# Recognition of MsrB by a Helical Minibinder

The starting design is a 65-residue helical minibinder that rests mainly against surface loops of its target, peptide methionine sulfoxide reductase MsrB.

Target sequence: MSKKNLDHLSEEQRYVTQEKGTEAPFTGELLHNKESGTYQCVCCGADLFSSDTKFDSGTGWPSFYDVMSSTAVKVEVDHSHGMVRQEVLCGSCNAHLGHVFNDGPDPTGLRYCINSLSLEFEKD

Starting binder sequence: PYIDFERLDVERAFRRPSEEDRRKFIRTVYKMAEDRAMQIRFLRRVLETGLLDEDLARLVRRLLQ

Computed backbone of the complex, before any changes:
């Protein structure tokens, strides 16, 4: 790991962010969060998504149609599990966050499908 | 999204989420299973938690048929 302090993470948070796990659908603490604020990387605290871009996709995971900035995340091709998907990583520390799909709403058409366990929320 | 059925924390799904979310959890994971054998293993794990109310237990028993 390039980030040196991950001791604050629970086992489930480490499974998601460090082992590329996916949290169970409909279990995330931030799934139904509608408060105004910023979603930050649980590992390093970097700003990742604004509440302004969060939408209810019905999939069981937090969904955002855009990122906080052009460098907030990195996207890499993921060939795992017999699928071709676009993995979303924290741009600062490479923590696994989730995947991005092309089935999202306007204006971007994107759906960033993000594990609640990879995020912390800072209320405005 | 891919779910590792062997590492799935089924009990976490029944501690905090609403009854509606618990039902959606069961239906969604059931639909994502690769085959019937995996469906059965998942549903048995759900029953083994001992955390189902009567409505959810009825759903699970129906899916096991």
């Amino acid at each position: 790991m390039s980030k040196k302090n991950l001791d604050h993470l629970s086992e489930e948070q480490r499974y998601v962010t460090q082992e590329k796990g996916t949290e169970a659908p409909f279990t995330g603490e931030l799934l139904h969060n509608k408060e105004s604020g910023t979603y930050q990387c649980v590992c390093c605290g970097a700003d990742l998504f604004s509440s302004d871009t969060k939408f209810d996709s019905g999939t069981g995971w937090p969904s955002f149609y855009d990122v906080m900035s052009s460098t907030a995340v990195k996207v890499e091709v993921d060939h795992s599990h017999g699928m071709v998907r676009q993995e979303v990583l924290c741009g600062s520390c490479n923590a696994h966050l989730g995947h991005v799909f092309n089935d999202g709403p306007d204006p971007t058409g994107l759906r960033y499908c993000i594990n609640s366990l990879s995020l912390e929320f800072e209320k405005d | 999204p891919y779910i590792d059925f062997e590492r799935l924390d089924v009990e976490r799904a029944f501690r905090r989420p609403s009854e509606e979310d618990r039902r959606k959890f069961i239906r969604t994971v059931y639909k994502m299973a690769e085959d019937r054998a995996m469906q059965i293993r998942f549903l048995r794990r759900v029953l083994e938690t001992g955390l189902l109310d009567e409505d959810l237990a009825r759903l699970v028993r129906r899916l096991l048929q």

The binder's N-terminal loop places Pro1 against target Trp61, Tyr2 against target His81 and Met83, and Arg7 against target Tyr15. Its second helix covers target Pro25 and Phe26, with binder Asp21 hydrogen bonding to target His32.

All structures here are computed, and every verdict on binding comes from a prediction about the interface, not a measurement. Each mutant is compared with the template, the best design so far, and all edits are to the binder.

## 1. Y2L and D21W

Together, Y2L and D21W are predicted to diminish binding severely. In the template, Tyr2 lies against target His81 and Met83, while Asp21 touches target Phe26 and hydrogen bonds to target His32. The mutant cannot be placed reliably on the target, and neither edit can be blamed individually. Both are dropped.

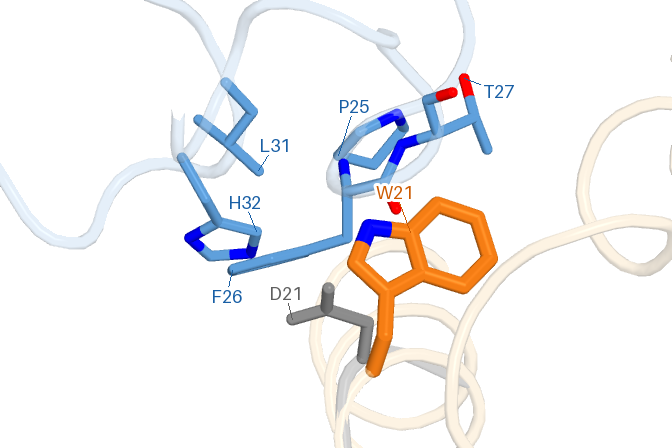
D21W overlaid on the earlier design's pose, with the old side chain gray, the new one orange, and target Pro25, Phe26, Thr27, Leu31 and His32 blue. The close-ups each come from a single predicted structure, whose polar contacts are dashed; a bond that most other predictions lack is treated as absent in the text.

## 2. P1Q

P1Q is predicted to boost binding. Where proline touches only target Trp61, glutamine also reaches target Thr22 and Cys113, hydrogen bonding to His99 and the Cys113 backbone. Its longer, amide-tipped side chain probably finds polar partners that proline cannot.

Elsewhere, binder Arg12 gains a salt bridge to target Glu12, and binder Asp9 no longer sits near that like charge, although binder Arg7 loses its bridge to target Glu19. This mutant becomes the template.

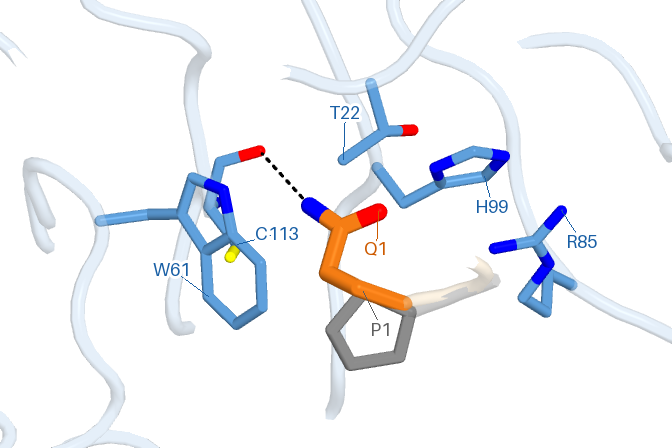
P1Q among target Thr22, Trp61, Arg85, His99 and Cys113.

## 3. Y2R and D21Y

The pairing of Y2R with D21Y is predicted to be very harmful. It replaces the aromatic ring beside target His81 and Met83 with a charged chain and removes the carboxylate that bonds to target His32. No dependable binding geometry emerges, so the new contacts are unknown. The template stands.

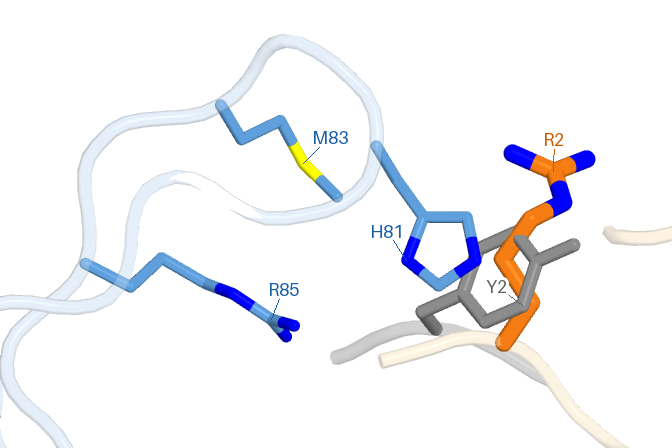
Y2R beside target His81, Met83 and Arg85.

## 4. D21Y

On its own, D21Y is predicted to diminish binding sharply. Tyrosine rests against target Phe26 and His32 but lacks the aspartate's hydrogen bond to His32. In this template, aromatic packing apparently cannot make up for that polar contact, and binder Asp21 stays.

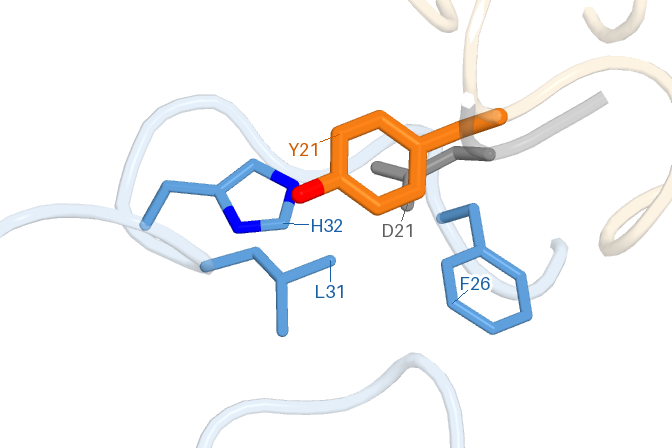
D21Y with target Phe26, Leu31 and His32.

## 5. P17V

The loop edit P17V is predicted to be helpful. Proline touches target Phe26 and Thr27, whereas valine touches only Phe26, so the contacts alone do not explain the gain. Valine may fit the aromatic ring better or free the backbone from proline's constraint. The edit joins P1Q in the template.

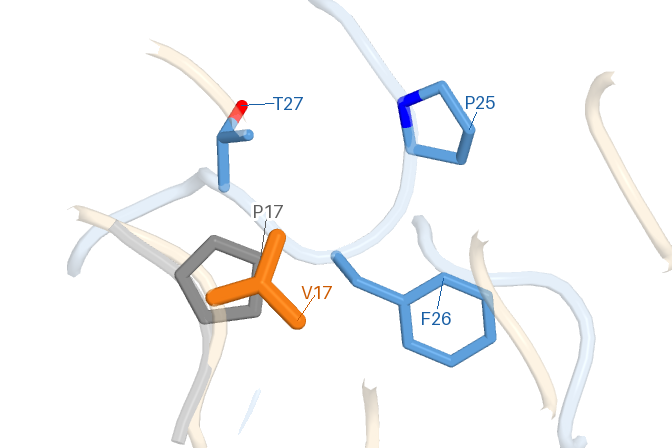
P17V next to target Pro25, Phe26 and Thr27.

## 6. A13N and D21T

Combining A13N and D21T is predicted to be highly harmful. Binder Ala13 only grazes target Ala24 and Thr27, while binder Asp21 supplies the hydrogen bond to target His32. Losing that carboxylate is a plausible cause, but the mutant has no trustworthy modelled position and the edits are not separated. Neither is kept.

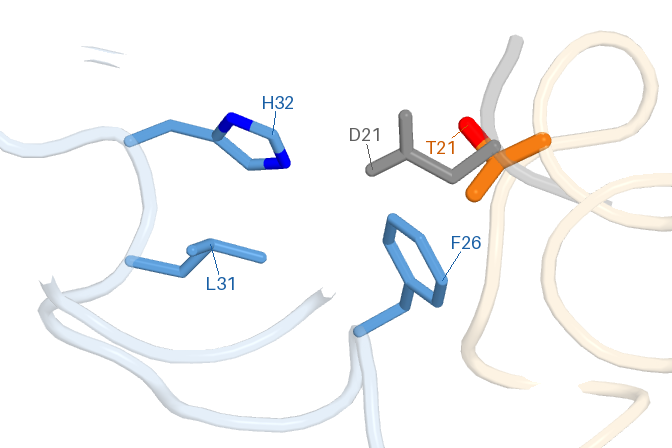
D21T near target Phe26, Leu31 and His32.

## 7. R7F

R7F is predicted to diminish binding. Both arginine and phenylalanine lie against target Tyr15, so no partner is visibly lost. A flexible, positively charged side chain may suit the tyrosine and its acidic neighbours better than a rigid hydrocarbon ring does. The template retains Arg7.

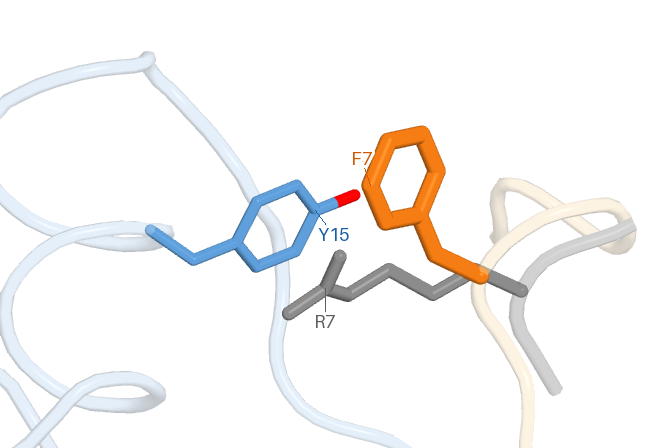
R7F against target Tyr15.

## 8. R7M and M32W

A mutant carrying R7M and M32W is predicted to be harmful to binding. Methionine at binder position 7 preserves contact with target Tyr15 but gives up the charge. At binder position 32, tryptophan fails to maintain methionine's contact with target Trp61. Either change could account for the decline, and both are discarded.

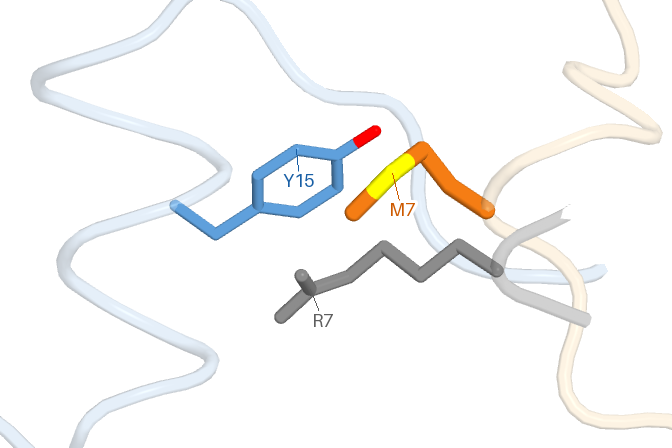
R7M alongside target Tyr15.

## 9. D21I

D21I is predicted to diminish binding greatly. Isoleucine still meets target Phe26, and binder Thr28 now touches that ring too, but the hydrogen bond to target His32 disappears. As with D21Y alone, packing seems a poor substitute for this bond. The edit is left behind.

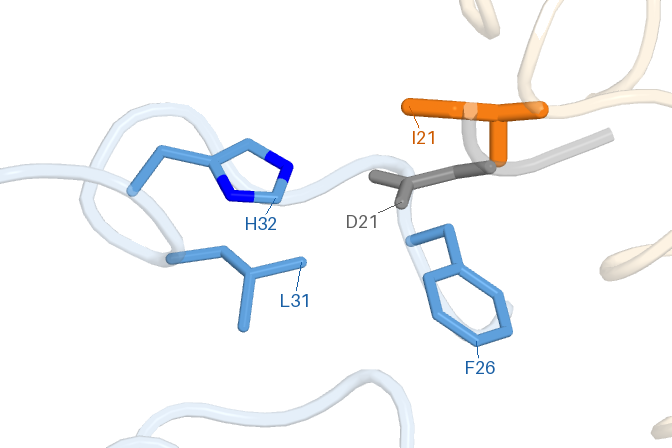
D21I beside target Phe26, Leu31 and His32.

## 10. D4H

The D4H edit is predicted to leave binding about the same. Aspartate only brushes target Tyr15, and histidine adds an equally faint contact with target His81. The position appears too peripheral for this swap to matter, and the template keeps Asp4.

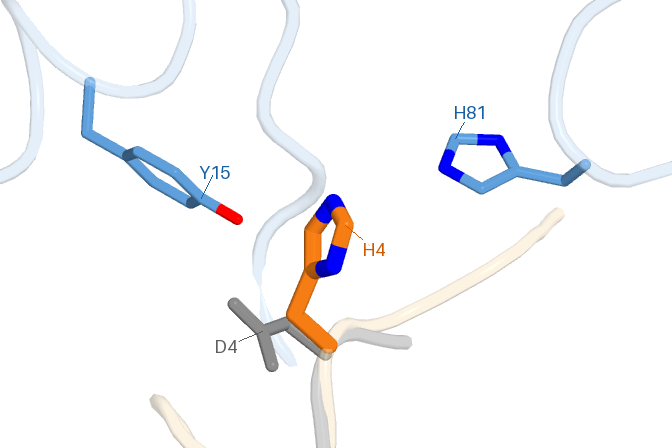
D4H near target Tyr15 and His81.

## 11. S18R and D21Y

Made together, S18R and D21Y are predicted to boost binding. Binder Ser18 has no lasting target contact, but arginine reaches target His32. Binder Tyr21 lies against target Phe26 and His32, giving up the aspartate's hydrogen bond. The gain comes even though binder Gln1 loses its contacts with target Thr22 and its hydrogen bond to the target Cys113 backbone.

D21Y alone is predicted to be very harmful in mutant 4, so context matters: arginine and tyrosine may jointly enclose the histidine. However, S18R is not tested alone, and this template also contains P17V. Both edits are carried forward.

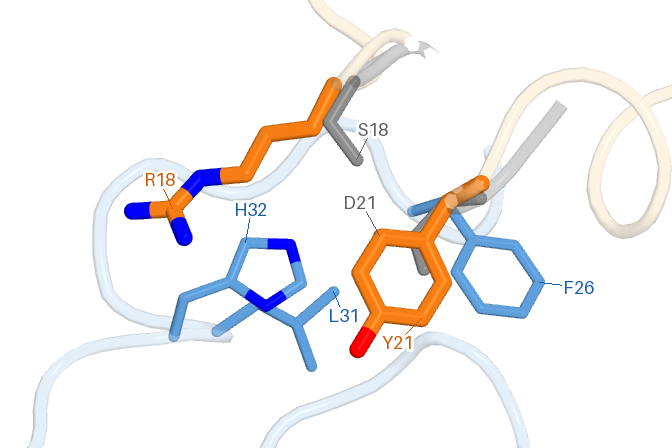
S18R and D21Y with target Phe26, Leu31 and His32.

## 12. A57R

A57R is predicted to be harmless, though it brings no benefit. Neither alanine nor arginine at this site in the binder's fourth helix engages the target consistently, which probably explains the indifference. The template is unchanged.

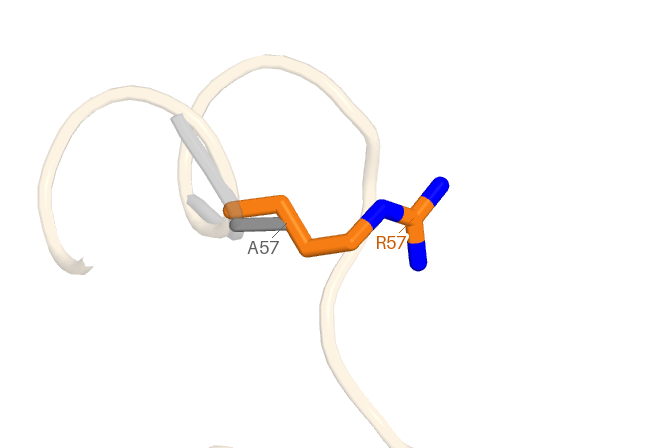
A57R, with no target residue near enough to show.

## 13. R16K and L52A

With R16K and L52A, predicted binding hardly moves. Arg16, in the binder's first helix, forms a salt bridge with target Glu12 and touches target Thr27, while lysine here keeps only the Thr27 contact. Binder position 52 has no stable target partner before or after. Neither edit is adopted.

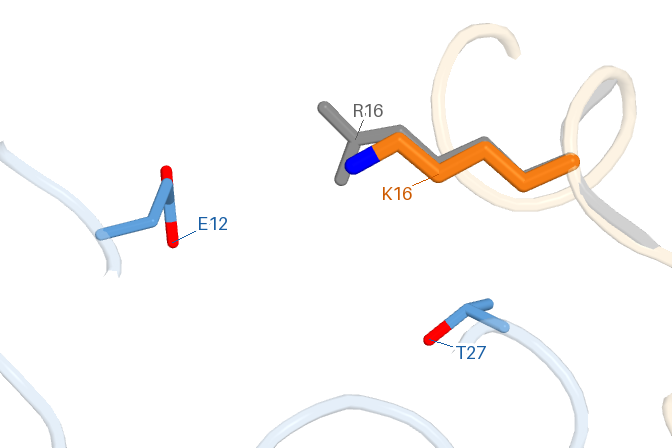
R16K beside target Glu12 and Thr27.

## 14. R16K and T49S

Pairing R16K with T49S is predicted to be neutral. This time lysine preserves both the bridge to target Glu12 and the contact with target Thr27, while position 49, in the binder's third helix, stays out of the interface. Similar outcomes with and without the bridge suggest that it contributes little. The template stands.

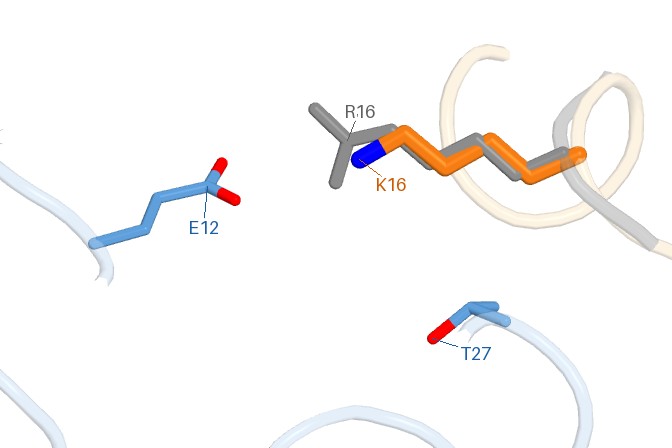
R16K with target Glu12 and Thr27.

## 15. L52A

By itself, L52A is predicted to make no real difference to binding. This binder loop position holds no persistent target contact as leucine or alanine. The result suggests that mutant 13 hides no cancellation between a helpful edit and a harmful one. Binder Leu52 remains.

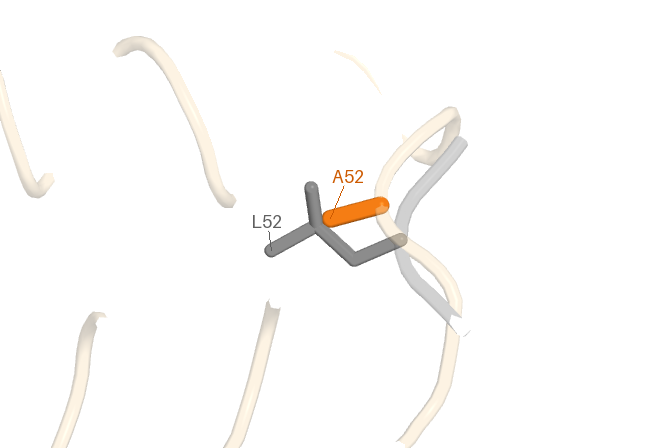
L52A, with no target residue within drawing range.

## 16. R16K and V60A

R16K plus V60A is predicted to be harmless, without improving on the template. Lysine again takes over arginine's contacts with target Glu12 and Thr27, and position 60, in the binder's fourth helix, lies outside the interface in both forms. The edits are not retained.

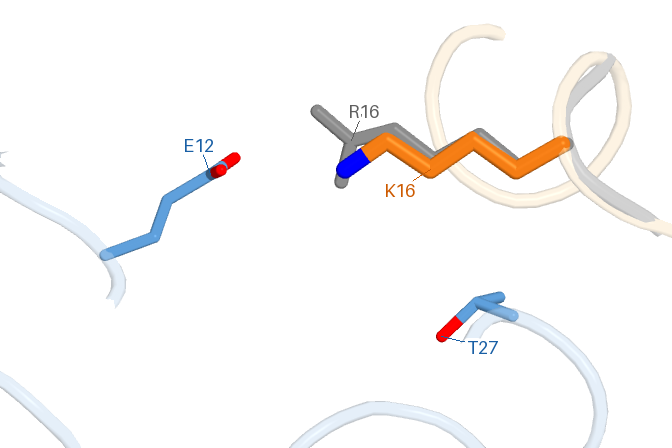
R16K near target Glu12 and Thr27.

## 17. Q1V

Q1V is predicted to be strongly harmful. Glutamine touches target Trp61 and Cys113, whereas valine touches target Trp61 and Thr22. Binder Ile3 also shifts from target Thr22 to Pro25. The short, branched valine, like the original proline, apparently cannot reach Cys113. Binder Gln1 is kept.

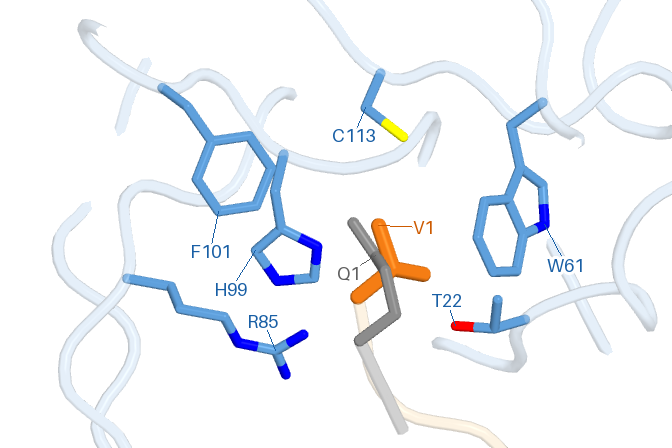
Q1V among target Thr22, Trp61, Arg85, His99, Phe101 and Cys113.

## What MsrB asks of a binder

The best design is mutant 11, whose accumulated edits, P1Q, P17V, S18R and D21Y, are predicted to boost binding greatly over the start.

Final binder sequence: QYIDFERLDVERAFRRVREEYRRKFIRTVYKMAEDRAMQIRFLRRVLETGLLDEDLARLVRRLLQ

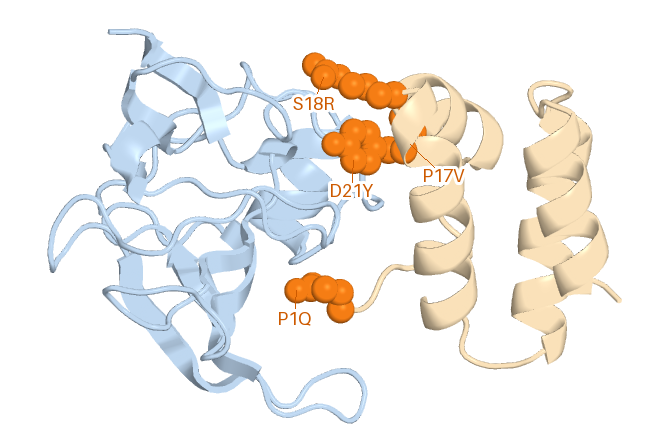
The final complex, with the target pale blue, the binder pale orange and the side chains that differ from the start as orange spheres.

The predictions favor a binder that holds two patches. At the first, binder position 1 does best with glutamine, long enough to reach target Trp61 and Cys113. Binder Tyr2 contacts target His81 and Thr22, though it is only ever replaced alongside another edit, and cationic Arg7 is preferred to phenylalanine against target Tyr15.

At the second, around target Phe26 and His32, they favor valine over proline at binder position 17, with either a hydrogen-bonding Asp21 or, better, Tyr21 accompanied by Arg18. Between the patches, binder Phe25, Thr28 and Val29 cover target Pro25, with alternatives untested. Binder position 16 accepts arginine or lysine, and edits away from the interface offer no predicted gain.

The predictions argue against a short hydrophobic residue at binder position 1, against removing the charge at position 7, and against replacing Asp21 without another side chain to help engage target His32.